Client: A phenylalanine sits just before the end of my target, an SH3b domain-containing protein from Streptomyces. How does my minibinder meet it?

Target: MEKSRRALVVAAALATAVLTTGPAHAAAPGTITGDGVRIRSCPATSTDCRVLATANRGDAVSIHCLEGHAPGLWFKVKHTRSGKTGYVSGSYLRTTSSSIPFC

Starting binder: GPDGTFSENEVEILKLLISGSKDKPKELLAAEPEKYKKLFQDVLKYTDDPEARRLAEEMLKKQ

Folding the sequences together gives this model.
Amino acid sequence: MEKSRRALVVAAALATAVLTTGPAHAAAPGTITGDGVRIRSCPATSTDCRVLATANRGDAVSIHCLEGHAPGLWFKVKHTRSGKTGYVSGSYLRTTSSSIPFC
Amino acid sequence: GPDGTFSENEVEILKLLISGSKDKPKELLAAEPEKYKKLFQDVLKYTDDPEARRLAEEMLKKQ
């Protein structure tokens, strides 16, 4: 009986299928894969793209959209811990979502 | 990345974006045809990953 409560919590987490099928503005989940990763005001490493927050390995983000700036990808994200929205390099991002639009 | 190529993480994300459902390629190309065309061309230019390149070539043929 007590074990079914924990299974329901797991099923409730799966019931947040909004994270996996979010059709509208529901941003895709992502995780930062490095320490000292900069969340920037624009999708470049130039000093014009001001650092808004610094993220560390394991930090959760919500991914809104992507931009291609070959040889790199940039993702507009909300960094959960800081509350900041900005751009992070795809080199430091991991996601399982196949549904990320262009910005 | 710093070596002038897409990083391993970026290549994995690119493969996810391309290899979705059967309808995903048509959806991407219909929504943003010039941006996805450029993205797939950049895959062929900036990575040697065989799977990413195969997917990009297939998508570019469907234009």
């Amino acid at each position: 009986m007590e074990k079914s409560r924990r299974a329901l919590v797991v099923a409730a987490a799966l019931a947040t299928a909004v994270l996996t099928t979010g059709p509208a503005h529901a941003a895709a989940p992502g995780t930062i894969t490095g320490d000292g990763v900069r969340i920037r005001s624009c999708p470049a490493t130039s000093t014009d793209c001001r650092v808004l927050a610094t993220a560390n390995r394991g930090d959760a983000v919500s991914i809104h959209c992507l931009e291609g700036h070959a040889p790199g990808l940039w993702f507009k994200v909300k960094h959960t811990r800081s509350g900041k929205t900005g751009y992070v390099s795809g080199s430091y991002l991991r996601t399982t979502s196949s549904s990320i639009p262009f910005c | 990345g710093p070596d002038g190529t897409f990083s391993e993480n970026e290549v994995e994300i690119l493969k996810l974006l391309i290899s979705g459902s059967k309808d995903k390629p048509k959806e991407l190309l219909a929504a943003e045809p010039e941006k996805y065309k450029k993205l797939f061309q950049d895959v062929l230019k900036y990575t040697d990953d065989p799977e990413a390149r195969r997917l990009a070539e297939e998508m570019l043929k469907k234009q």

Consultant: That is target F102, and binder residues E32, K35, Y36 and L39 gather around it. The binder's first helix lies across target L73, F75 and the loop running from G90 to I100, while its opening loop and third helix meet target A70 and P71. Every verdict on binding comes from a modelled interface, so structures and outcomes alike are computed, not measured. Each mutant is built on the running best, initially your starting binder, and compared with it.

Client: What happens with E10K+L16M?

Consultant: In the first helix, binder E10 hydrogen-bonds to the backbone of target L73 and touches G72, G90 and S91, while L16 rests on target T96. The predicted loss is large, and the mutant has no reliable placement. Lysine cannot accept that hydrogen bond, which may matter, but the changes aren't separated.

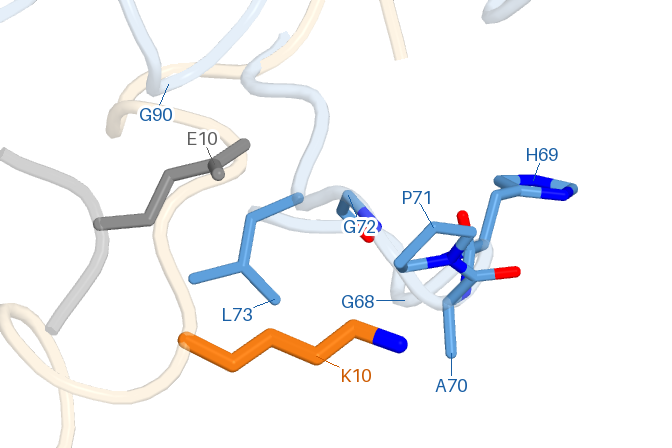
E10K near target G72, L73 and G90, with the old side chain gray, the new one orange and target residues blue. In every panel, a dashed line is a polar contact in that particular model; the description keeps to bonds found in a majority of the models.

Client: And G1A+N9L?

Consultant: Binder G1 makes a backbone hydrogen bond with target P71, and N9, in the first helix, bonds to target T33 and the S91 backbone. The modelled interaction gets much weaker, with no dependable pose. Leucine lacks asparagine's polar amide, though alanine could also disturb the opening loop.

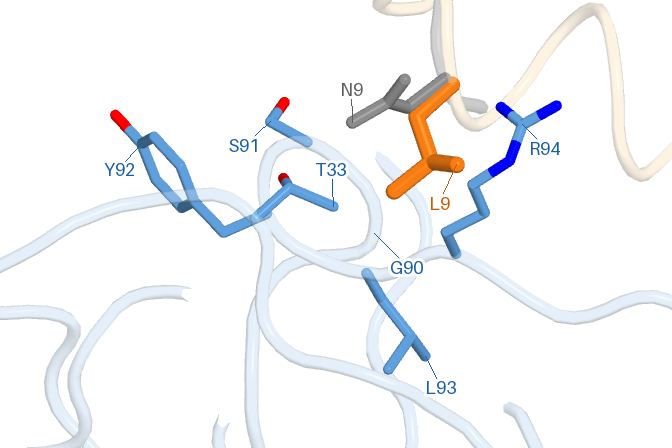
N9L beside target T33, S91 and L93.

Client: What about L16F alone, at the contact with target T96?

Consultant: Predicted affinity decreases sharply. The ring reaches target T96, S97 and S98, while binder I13 leaves target T95 and binder N9 switches hydrogen-bond partners. The extra bulk may nudge the helix out of place, so touching more residues needn't mean fitting better.

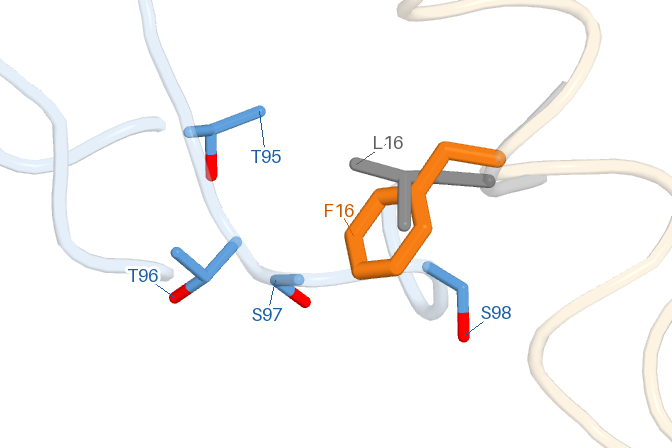
L16F with target T95, T96, S97 and S98.

Client: How does E10D fare?

Consultant: It shortens the glutamate that bonds to the target L73 backbone, and the modelled interface deteriorates badly. Aspartate keeps that bond and still touches target L73 and G90, but no longer G72 or S91. Since the charge is unchanged, reach seems to matter here.

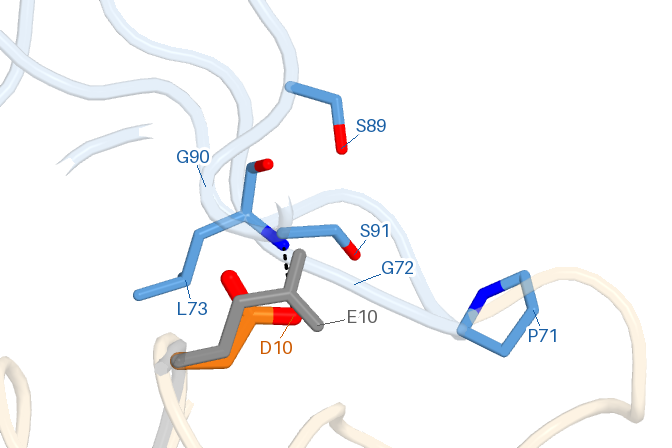
E10D among target G72, L73, G90 and S91.

Client: What does Y46M do?

Consultant: Binder Y46, in the third helix, lies against target A70 and P71. Replacing it brings a large predicted loss and leaves the binding mode uncertain. Aromatic rings often stack well on proline, and flexible methionine probably cannot supply that flat face.

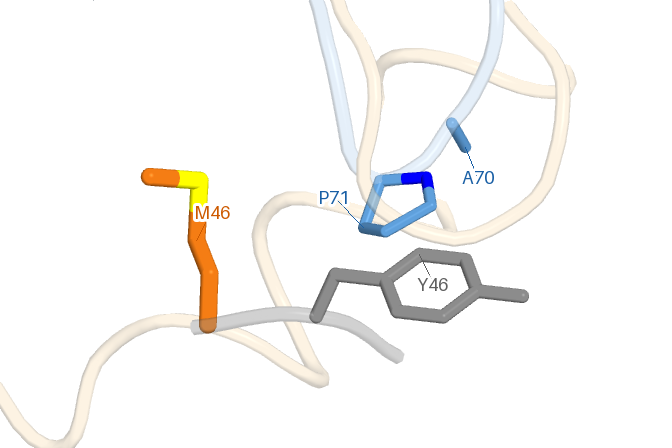
Y46M next to target A70 and P71.

Client: And Y46L, at that same contact with target A70 and P71?

Consultant: The modelled interaction is far weaker. Leucine makes no lasting contact, the binder shifts, and its G1 and F6 both let go of target P71. That suggests the tyrosine also helps hold the opening loop against the target.

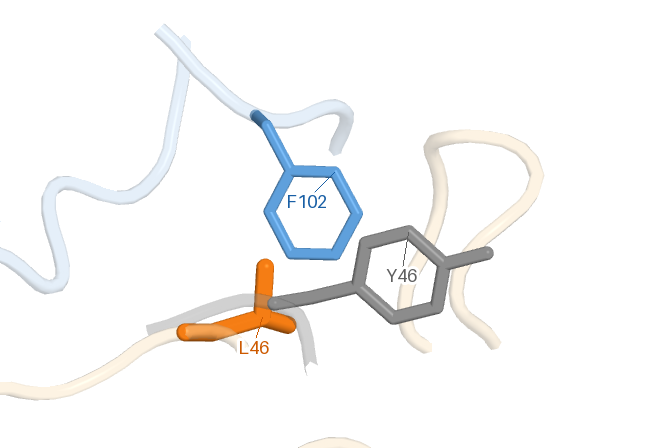
Y46L with target F102, the old binder laid onto the new pose.

Client: What comes of G4L+L14Y?

Consultant: Binder G4, in the opening loop, only grazes target P71, and L14, in the first helix, sits against target L73. Predicted affinity falls steeply, and no trustworthy pose emerges. The loop may need glycine's flexibility, or tyrosine may crowd L73; this pair cannot tell us which.

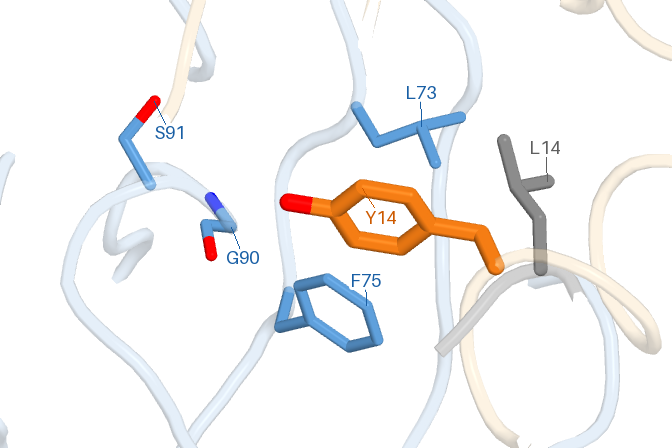
L14Y near target L73 and F75.

Client: How about T5Y+E32N?

Consultant: Both are binder loop positions, with T5 brushing target P71 and E32 touching target F102. Predicted affinity is essentially unchanged, so neither change is kept. Tyrosine still only skims P71 and asparagine still meets F102, which suggests that this contact doesn't require a negative charge.

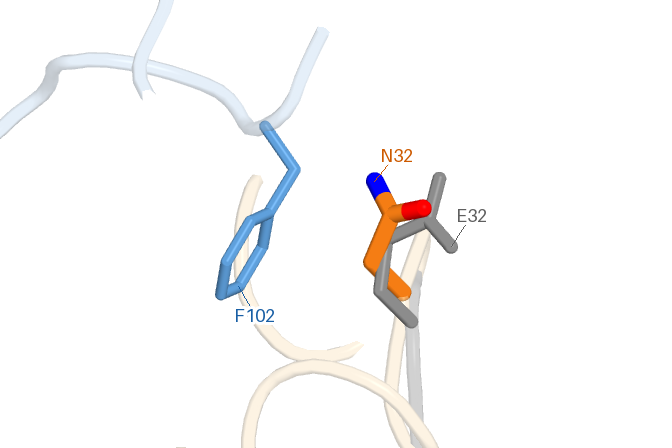
E32N beside target F102.

Client: And E32V+Y46V, where the old residues meet target F102 and the A70 and P71 pair, respectively?

Consultant: A large predicted loss follows. Neither valine holds a contact, and the binder moves, its P2 landing on target S89 and Y92 while G1 and F6 leave target P71. Losing the tyrosine could be enough, given the single changes there, though E32V may contribute.

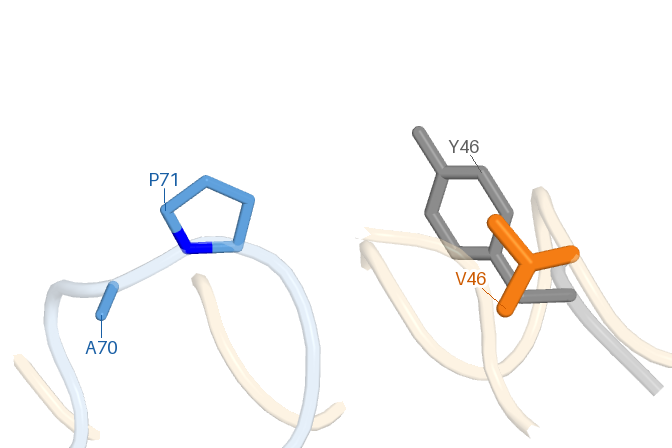
Y46V with target A70 and P71.

Client: What is predicted for E10A+L16Q?

Consultant: These replace the glutamate bonded to target L73 and the leucine on target T96, and the modelled interface deteriorates greatly. Alanine touches L73 and G90 without the hydrogen bond. Glutamine keeps T96 and adds a bond to the target S97 backbone, which apparently cannot compensate, although its own effect isn't isolated.

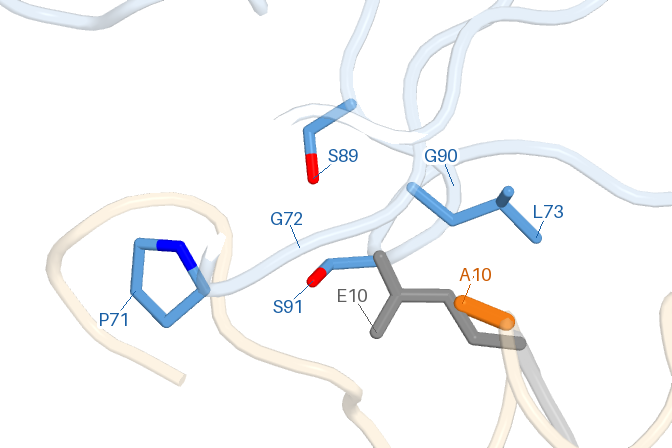
E10A among target G72, L73, G90 and S91.

Client: What about N9W?

Consultant: This exchanges the asparagine bonded to target T33 and S91 for tryptophan. The modelled interaction becomes much weaker, without a credible pose. A bulky ring probably cannot stand in for a small amide so close to the target's backbone.

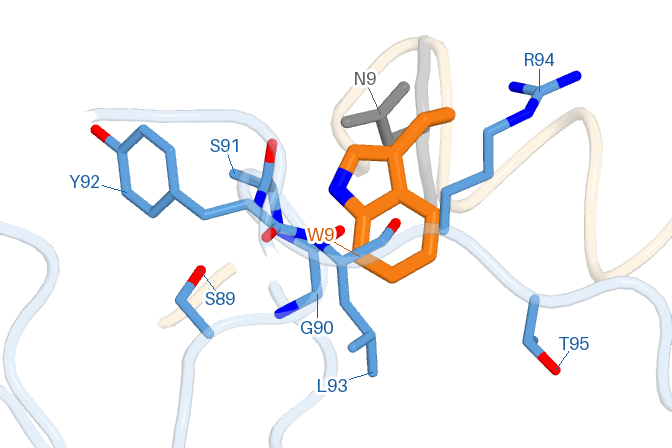
N9W near target G90, S91, Y92 and L93.

Client: And I13V+L14A?

Consultant: In the first helix, binder I13 rests on target F75 and T95, and L14 on target L73. Predicted affinity drops a long way, and the binder's position becomes uncertain. Both changes trim nonpolar side chains, plausibly leaving this hydrophobic patch poorly covered, but neither can be blamed individually.

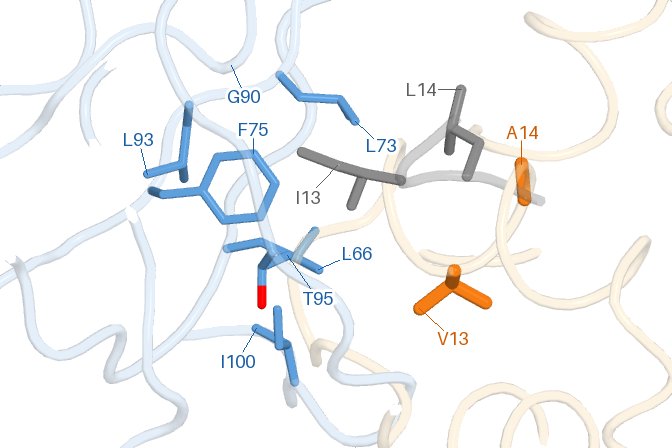
I13V+L14A with target L73, F75 and T95.

Client: Where does F6M+Y46K land?

Consultant: Binder F6, in the opening loop, spreads over target A70 through L73, sharing A70 and P71 with Y46. The result is a heavy predicted loss, with no reliable arrangement to inspect. Removing both rings probably strips that target loop of its packing partners, though F6's share is unknown.

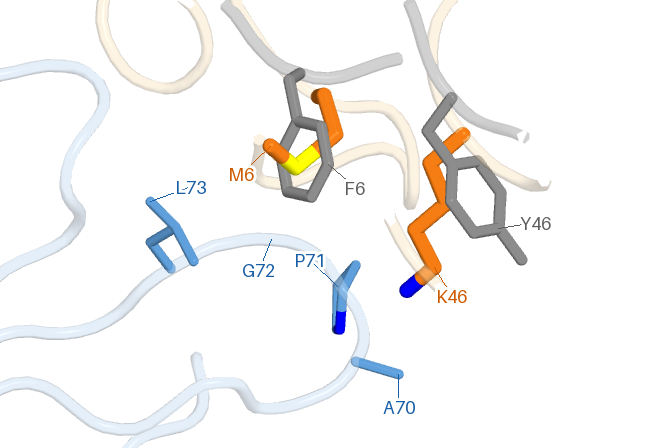
F6M+Y46K beside target A70, P71, G72 and L73.

Client: What does N9Q do?

Consultant: It lengthens the side chain that bonds to target T33 and S91 by one carbon. The modelled interface deteriorates severely, and no convincing pose remains. Glutamine has the same amide, so I infer that the group's exact position matters as well as its polarity.

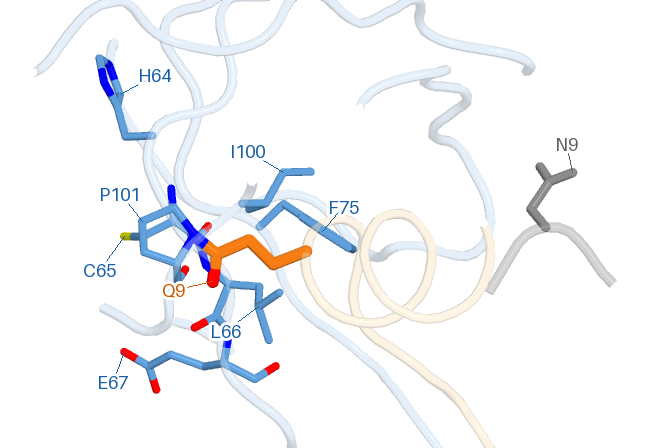
N9Q laid onto the earlier pose, with target L66, F75 and I100.

Client: And N9I, in place of those same hydrogen bonds?

Consultant: Predicted affinity decreases greatly, again with the placement unresolved. Isoleucine's side chain cannot hydrogen-bond at all. Together, the replacements here suggest a need for something both short and polar.

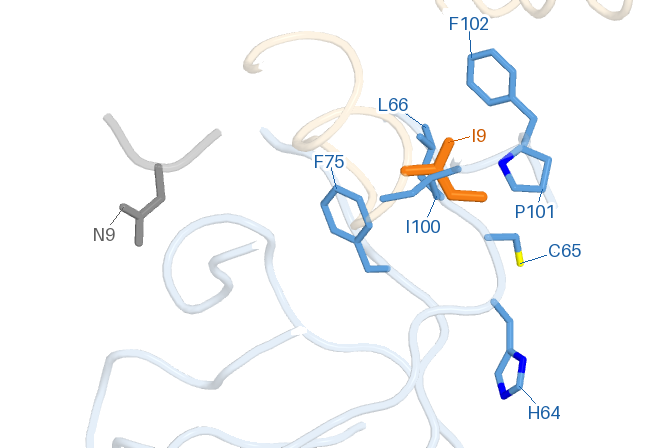
N9I laid onto the earlier pose, with target L66, F75 and F102.

Client: How does L14M+K35Y turn out?

Consultant: Binder L14 touches target L73, and K35, in the third helix, lies against target F102. The modelled interaction gets far weaker. Methionine hardly reaches L73, while tyrosine sits on target P71 and G72 and bonds to the G72 backbone. The binder has shifted, with G1 and F6 losing P71, so the new contacts may come at the expense of better ones. Either change could be responsible.

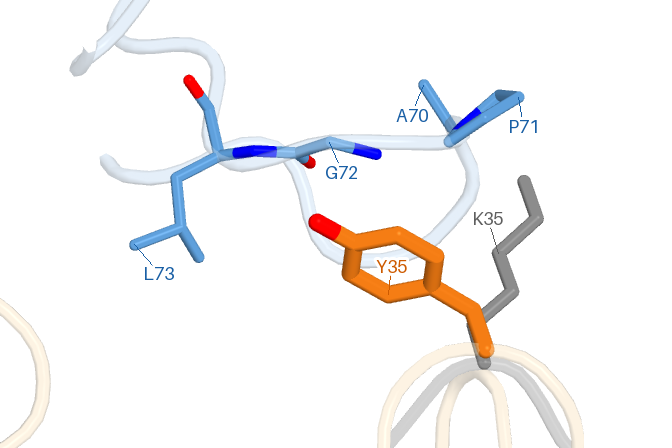
K35Y near target P71 and G72, the old binder laid onto the new pose.

Client: What about S21V+K26P?

Consultant: Binder S21 is in the first helix and K26 in the second, and neither has a persistent target contact. The mutant gives a predicted gain and becomes the running best. The new residues don't engage the target either. Elsewhere, binder N9 now bonds to the backbones of target G90 and L93 and releases T33, I13 gains target G90, and F6 loses target L73.

The contacts don't really explain the gain, since N9 makes the same switch with L16F and T5Y+E32N. Proline may steady the start of the second helix, or valine may improve internal packing, but their effects aren't separated.

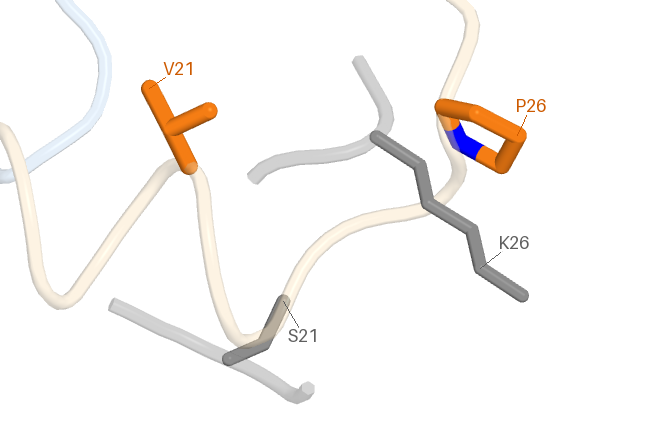
S21V+K26P, with no target residue close enough to be drawn.

Client: And P25H on that background?

Consultant: Binder P25 lies in the loop between the first two helices, with no stable hold on the target. Predicted affinity increases, and the change is kept. Histidine hydrogen-bonds to target S98 and rests against S98 and S99, while binder L16 gains target T95 and L28 gains target P101. A polar ring plausibly suits this serine-rich stretch, and removing proline may also let the loop settle closer.

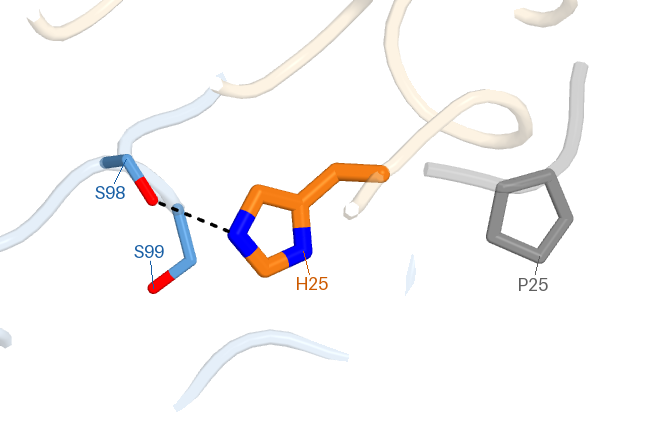
P25H beside target S98 and S99.

Client: Which design comes out best overall?

Consultant: The one carrying S21V+P25H+K26P, which has a confidently modelled interface and a large predicted gain over the start.

Its sequence is: GPDGTFSENEVEILKLLISGVKDKHPELLAAEPEKYKKLFQDVLKYTDDPEARRLAEEMLKKQ

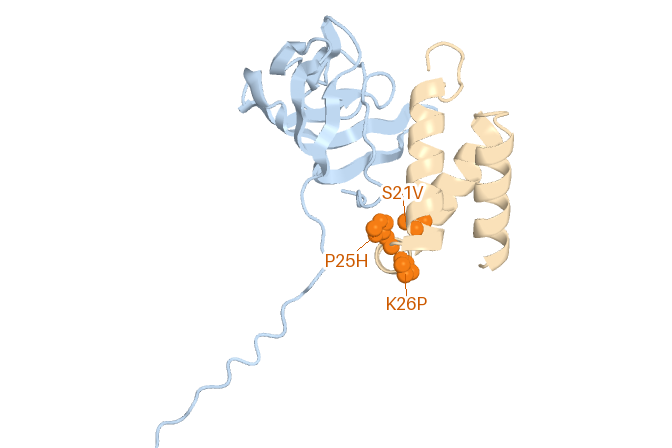
The whole final complex, with the target pale blue, the binder pale orange and the side chains of S21V+P25H+K26P as orange spheres.

Client: So what does this target want from a binder?

Consultant: The predictions favor precisely sized polar groups facing the target's backbone: asparagine at binder position 9 for target G90 and L93, and glutamate at 10 for target L73. They favor tyrosine at 46 against target A70 and P71, and leucine over phenylalanine at 16, along target T95 to S98. Binder F6, I13 and L14 appear to provide aromatic and aliphatic cover from target A70 to F75, though that evidence comes from paired changes. Binder E32, K35, Y36 and L39 surround target F102, with asparagine apparently tolerated at 32.

At the edge, the predictions favor histidine at 25 reaching the target's serines, on a background of valine at 21 and proline at 26. They argue against resizing N9 or E10, removing the ring at 46, trimming I13 and L14 together, or accepting new contacts that pull the binder's opening loop off target P71.